Q: What is the target, and where does the binder sit?

A: The target is M1-460, a protein from Bacillales, possibly just one domain of it. The site combines helices, loops and strands, with exposed aromatic side chains among charged ones. The binding effects described here come from evaluating computer-modelled interfaces, so neither structures nor outcomes are measured.

Q: The target sequence is: MTESTKRVRISQWDALMLESLRSLGWSHEELIHRAQQNELPTDGQFDYTELATGLASKEPEVFVNAVTDGYQIKYNTIRGIRSWIAVALGREPELSLEEGSEAVTSELTQAEYDRLQQVLSLGWVIQEVRPATGDTAGMYRIVPAVQTN

The starting design, a 77-residue minibinder, is: QSAAERVWDEYLGNFEGFDLFYDLLDMNREYDDVLDEFYDAIEKGATNEELKKIFVKNADKMGDLIKMFLEVLRKLQ

Predicted complex (target, then binder):
């Protein structure tokens, strides 16, 4: 495949806002329409006007592609990975900031693992603690790549 | 040693400090050009000293952000 099949890259903050909006159950078309009209909820977890006036208006093709075809995050922080898993997947991941062994630990089904793998920025590795089987979640640790040696 | 260099050396030049600072930078649209500069450097394997130079170069326009970072960090302690 050509380079044209690559997922668009968006900021971690935009990804969190997008995933929080996806939890509302709107179609892709409704989400895109509301964002472009700056008609997103005002009582939600985020100030969605930042998405509407930022990504959705300044880079509309990137935004549409992120909603319809998916995205990769430009750069993850460890706190942002924890937040993404909580917001996008509804999990309660554990965060460790112990020096030299920093990690986010979470239960993930195979589908959730695949989704995280697609969005996760370069420089992060998902380590298997216990594999997912069928629809049953496994246990995974997300760590900086420099730690894997 | 400048004030910006001291902030880096004391608070930002480690995993937890930079992780928190990058989160705050990422949340604030007016610094998107600084965010992109950090991202480009990190993708190319920048050293701590190279990242420090980016921070120091941009510190004057990030005053409010740096104040917020220090306030958040103080609350975590």
């Amino acid at each position: 495949m050509t380079e044209s099949t690559k997922r668009v890259r968006i900021s971690q903050w935009d990804a969190l806002m997008l995933e929080s909006l996806r939890s509302l159950g709107w179609s892709h078309e409704e989400l895109i329409h509301r964002a472009q009209q700056n008609e997103l909820p005002t009582d939600g977890q985020f100030d969605y006007t930042e998405l509407a006036t930022g990504l959705a208006s300044k880079e509309p093709e990137v935004f549409v592609n992120a909603v319809t075809d998916g995205y990769q995050i430009k750069y993850n922080t460890i706190r942002g990975i924890r937040s993404w898993i909580a917001v996008a997947l509804g999990r309660e991941p554990e965060l460790s900031l112990e020096e030299g062994s920093e990690a986010v630990t979470s239960e993930l089904t195979q589908a959730e693992y695949d989704r995280l793998q697609q969005v996760l920025s370069l420089g992060w590795v998902i380590q298997e603690v216990r594999p997912a089987t069928g629809d049953t979640a496994g246990m995974y640790r997300i760590v900086p790549a420099v730690q894997t040696n | 040693q400048s004030a910006a260099e001291r902030v880096w050396d004391e608070y930002l030049g480690n995993f937890e400090g930079f992780d928190l600072f990058y989160d705050l930078l990422d949340m604030n649209r007016e610094y998107d050009d600084v965010l992109d500069e950090f991202y480009d450097a990190i993708e190319k394997g920048a050293t701590n000293e190279e990242l420090k130079k980016i921070f120091v170069k941009n510190a004057d326009k990030m005053g409010d952000l740096i104040k917020m970072f220090l306030e958040v960090l103080r609350k975590l302690q």

The first candidate carries D23->M, D26->N and I42->V. How does it fare?

A: It ranks far worse than the start. Originally, binder D23 hydrogen-bonds to target Q12 and T77, binder D26 to the backbone of target W13, and binder I42 rests against target Y75. The candidate cannot be placed reliably, and the loss cannot be assigned to one mutation.

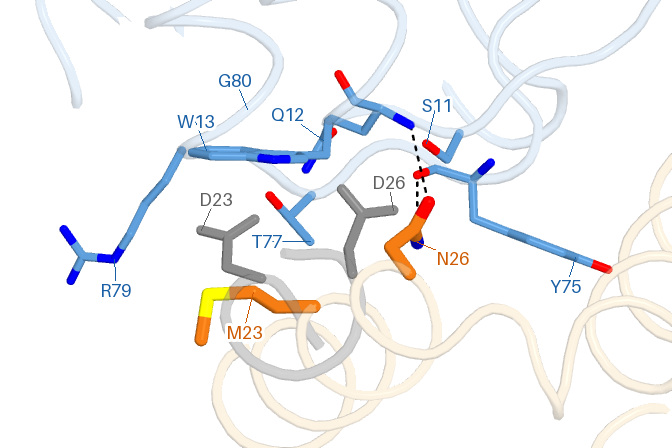
D26->N and D23->M near target Q12, W13 and T77, with old side chains gray, new ones orange and target residues blue. The close-ups each come from a single predicted structure, whose polar contacts are dashed; the text goes by what most predictions agree on, which may be fewer bonds.

Q: What about D26->E alone?

A: The calculation favors it, and it becomes the incumbent. On the binder's second helix, E26 still lies against target Q12 and W13, but hydrogen-bonds to the backbone of Q12 instead of W13. Its longer reach may help, although binder D36 loses its salt bridge to target K74.

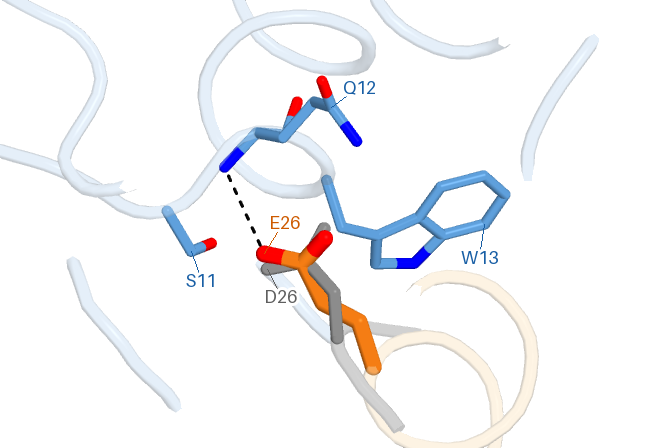
D26->E beside target S11, Q12 and W13.

Q: And E16->N, on the same helix?

A: This is a predicted gain, so N16 joins E26 in the incumbent. Binder E16 forms a salt bridge with target R79 and touches L97. Asparagine instead hydrogen-bonds to target E102 and the L97 backbone. A neutral amide can donate hydrogen bonds, which plausibly suits this acidic neighborhood better than a carboxylate.

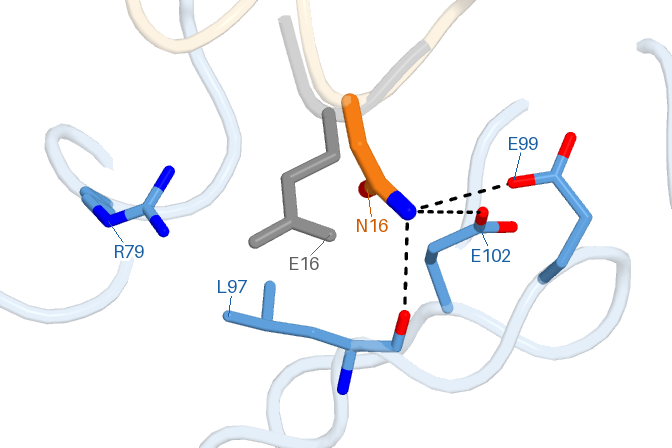
E16->N among target R79, L97, E99 and E102.

Q: How do D23->T, R29->E and I42->L do together?

A: They underperform in silico and are dropped. Binder T23 keeps the hydrogen bond to target T77 but loses Q12, while binder L42 still meets target Y75. In a binder loop, R29's salt bridge to target D14 gives way to a glutamate close to target E50. Repulsion may contribute, but no mutation is isolated.

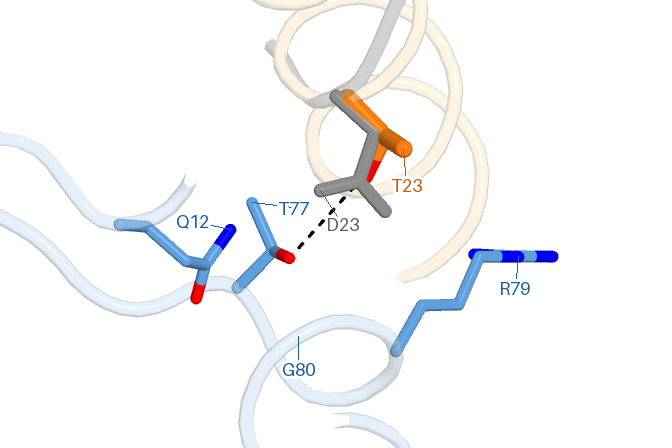
D23->T near target Q12, T77 and R79.

Q: What does the reversal E26->D do?

A: The ranking is essentially unchanged, so E26 stays. Aspartate gives up the hydrogen bonds to target Q12, but keeps the one to the W13 backbone and touches both residues. With binder N16 present, either acid seems to serve, so glutamate's earlier advantage may depend on context.

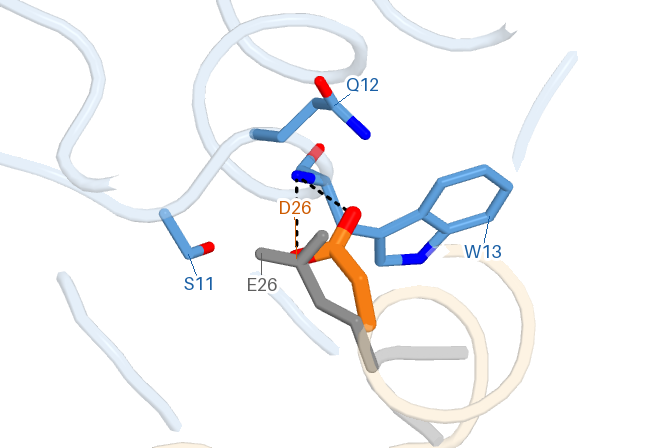
E26->D beside target S11, Q12 and W13.

Q: What happens with Y39->D, on the binder's third helix?

A: It is predicted to bind far worse. Binder Y39 hydrogen-bonds to target R9 and lies against K74 and Y75. With aspartate, no dependable complex emerges. An acid might seem suited to those basic neighbors, but it probably cannot replace the ring's reach and surface.

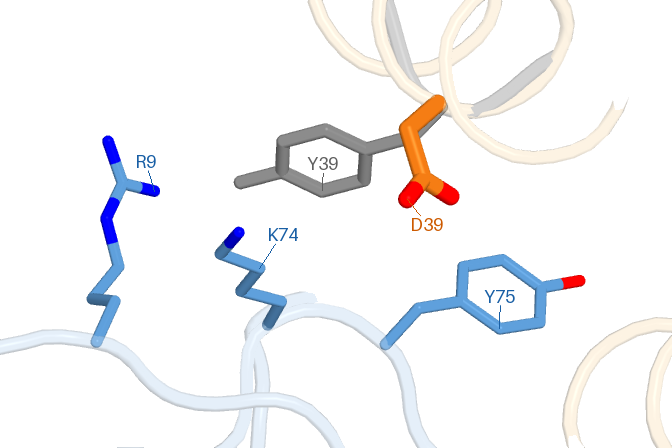
Y39->D overlaid on the incumbent's pose, near target R9, K74 and Y75.

Q: And F15->E, Y22->I and Y39->E in combination?

A: The calculation strongly disfavors them. In the incumbent, binder F15 nestles against target E102, W124 and P144, binder Y22 against target Y75 and T77, and binder Y39 against target K74 and Y75. The candidate's placement is uncertain. Losing so much aromatic surface is a plausible cause, though the individual effects are unresolved.

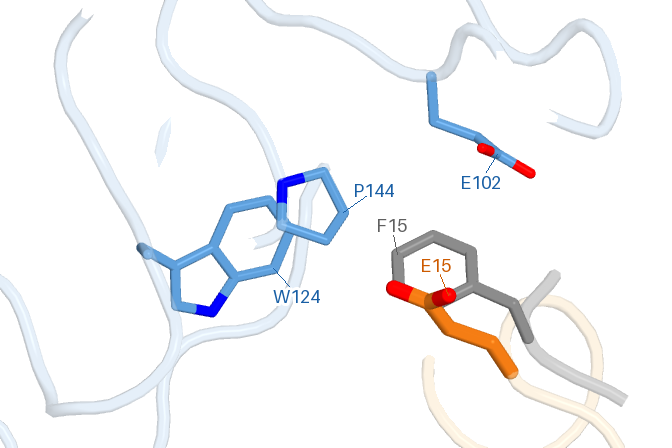
F15->E near target E102, W124 and P144.

Q: What about Y39->A?

A: It ranks worse. Alanine makes no lasting contact where tyrosine reaches target R9, K74 and Y75, although binder F18 now touches target Y75. The loss is milder than with aspartate, suggesting that the ring is useful and that an acid here brings an additional penalty.

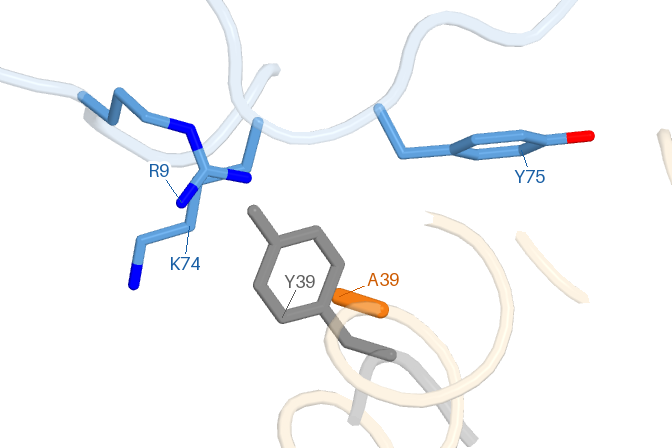
Y39->A near target R9, K74 and Y75.

Q: How does L20->S fare?

A: It brings a large predicted loss. Leucine and serine alike only graze target R79 from the binder's second helix, so direct contacts do not explain this. Elsewhere, binder N16 loses its hydrogen bond to target E102, and binder Y39 its contact with target Y75. Leucine may support the helix or its positioning.

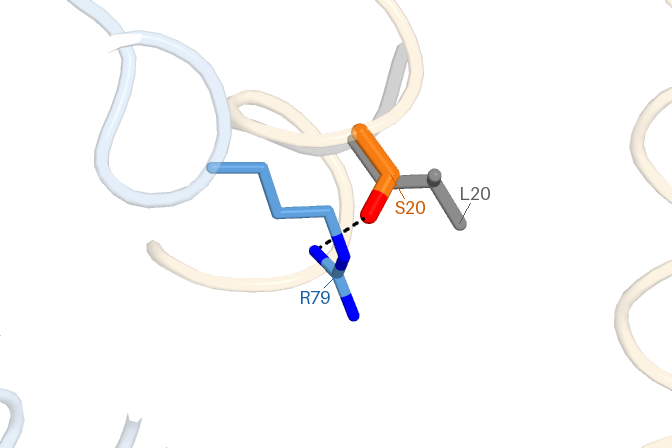
L20->S beside target R79.

Q: What does R29->A do in the binder's loop?

A: It underperforms by a wide margin in silico. The arginine's salt bridge to target D14 disappears, and alanine finds no stable partner. With target E50 also nearby, this patch appears to reward a long, positive side chain.

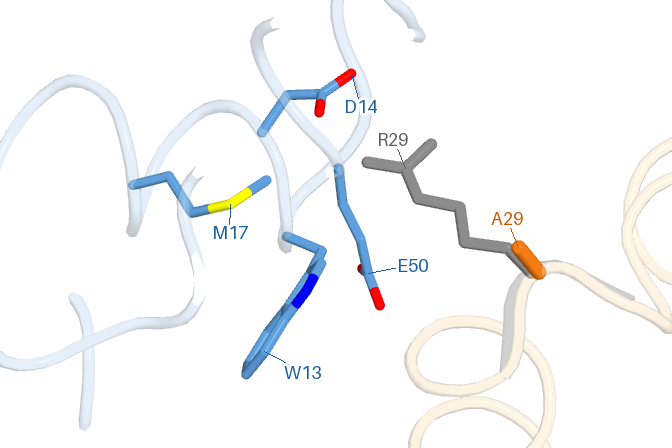
R29->A near target W13, D14, M17 and E50.

Q: And R29->G?

A: This too is predicted to bind far worse. Glycine likewise forfeits the salt bridge to target D14, and binder N16 loses its hydrogen bond to target E102. Glycine could loosen the loop, but the similar result with alanine points to the missing arginine.

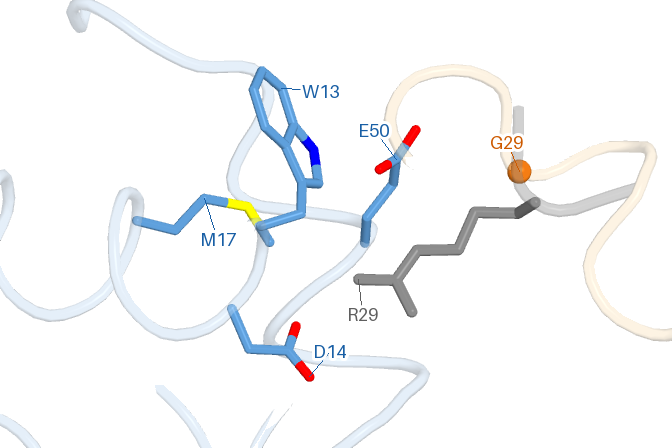
R29->G near target W13, D14, M17 and E50.

Q: How about F15->Y, Y22->F and D23->H?

A: The trio ranks far worse, and its binding geometry is unresolved. It adds a hydroxyl to the binder ring facing target W124 and P144, removes one from the ring facing target Y75, and replaces the aspartate that hydrogen-bonds to target Q12 and T77. Any of these could be responsible.

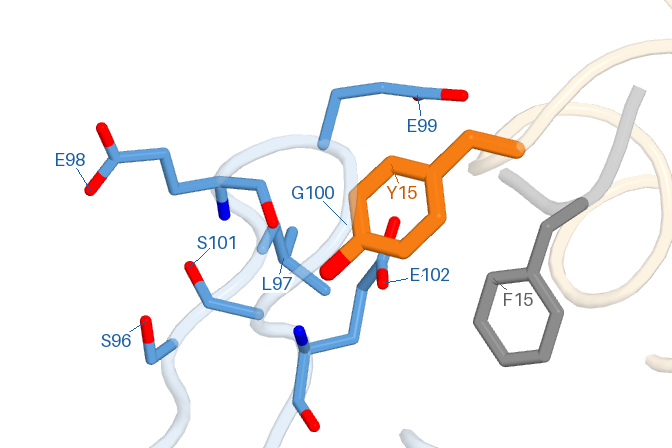
F15->Y overlaid on the incumbent's pose, near target L97, E99 and E102.

Q: What is the result of D19->A?

A: A predicted loss. From the binder's second helix, D19 forms a salt bridge with target R79, hydrogen-bonds to the I78 backbone and touches T77 and I78. Alanine retains only the T77 contact, so the carboxylate's polar interactions probably matter.

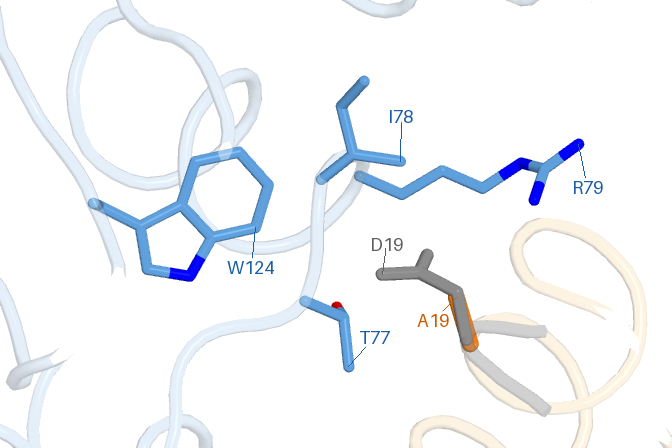
D19->A near target T77, I78, R79 and W124.

Q: And I42->V by itself?

A: It is disfavored by the calculation. Valine still touches target Y75 from the binder's third helix, while binder N16 loses its hydrogen bond to target E102. The smaller side chain may fit less snugly, though the contacts do not establish that.

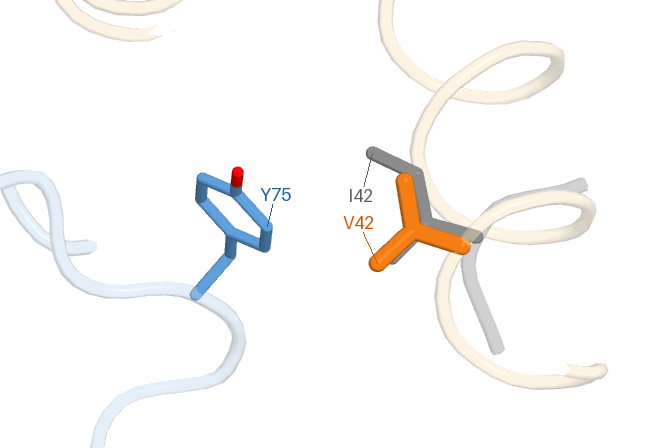
I42->V beside target Y75.

Q: What about F15->Y, L20->K and R29->D?

A: Together they give a large predicted loss, with no trustworthy placement. The candidate alters the ring against target W124, puts a positive charge near target R79, and swaps target D14's salt-bridge partner for an acid. Earlier substitutions at binder positions 20 and 29 each rank far worse alone, so tyrosine need not be the cause.

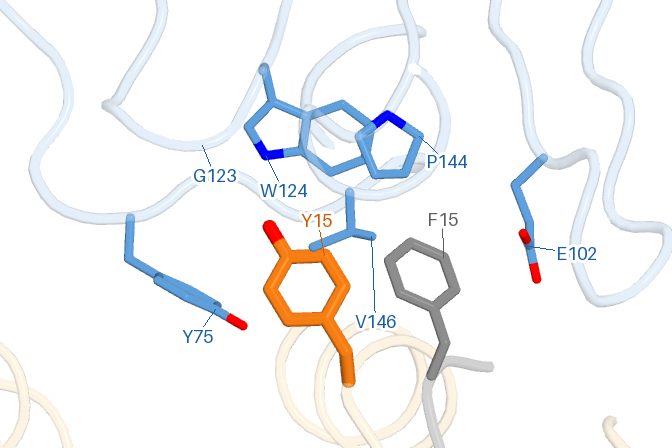
F15->Y near target E102, W124 and P144.

Q: How do G13->S, F15->L and E26->D fare?

A: They outperform the incumbent in silico and are carried forward. Binder position 13, on the first helix, makes no persistent target contact as glycine or serine. Binder L15 keeps target E102 and P144, trading W124 for I78, while binder D26 retains target W13 but loses Q12.

Binder N16 now hydrogen-bonds to target R79 instead of L97 and E102, and binder D19 gains a hydrogen bond to target Y75. E26->D alone is neutral, which hints at leucine's fit or serine's greater helix propensity, but neither is isolated.

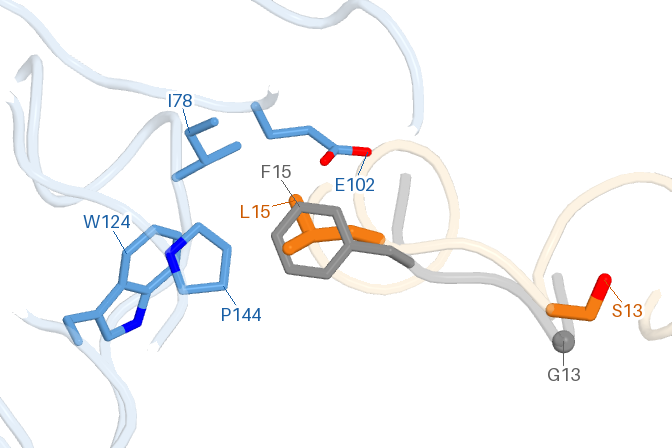
F15->L and G13->S, with target I78, E102, W124 and P144.

Q: Which design is best overall?

A: That last candidate, which ranks far better than the start and has a confidently predicted interface. Its net mutations are G13->S, F15->L and E16->N, with position 26 back at aspartate.

Its sequence is: QSAAERVWDEYLSNLNGFDLFYDLLDMNREYDDVLDEFYDAIEKGATNEELKKIFVKNADKMGDLIKMFLEVLRKLQ

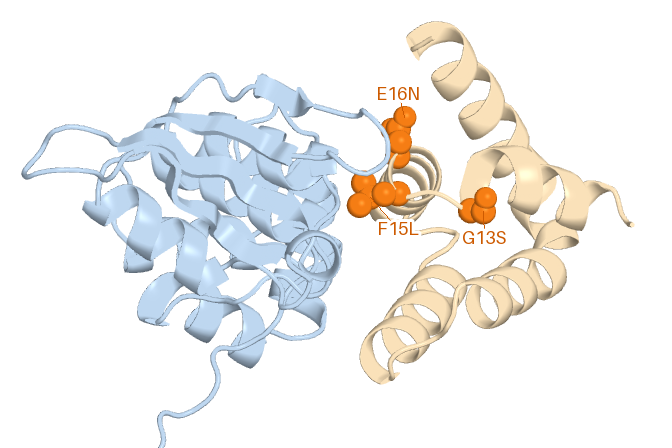
The final complex, with the target pale blue, the binder pale orange and side chains that differ from the start as orange spheres.

Q: What does this target want from a binder?

A: The predictions favor an arginine at binder position 29 for target D14, a tyrosine at 39 for target R9 and K74, and an aspartate at 19 beside target T77 and I78. They prefer asparagine to glutamate at binder position 16, leucine to serine at 20, and isoleucine to valine at 42, against target Y75. Either acid serves at 26, beside target W13.

The best design also places a hydrophobic L15 against target I78 and P144, Y22 against target Y75, and a hydrogen-bonding D23 by target Q12 and T77, though these positions change only in combinations. The calculations argue against stripping away the side chains of binder D19, L20, R29 or Y39, and against putting an acid at 39 or, probably, 29.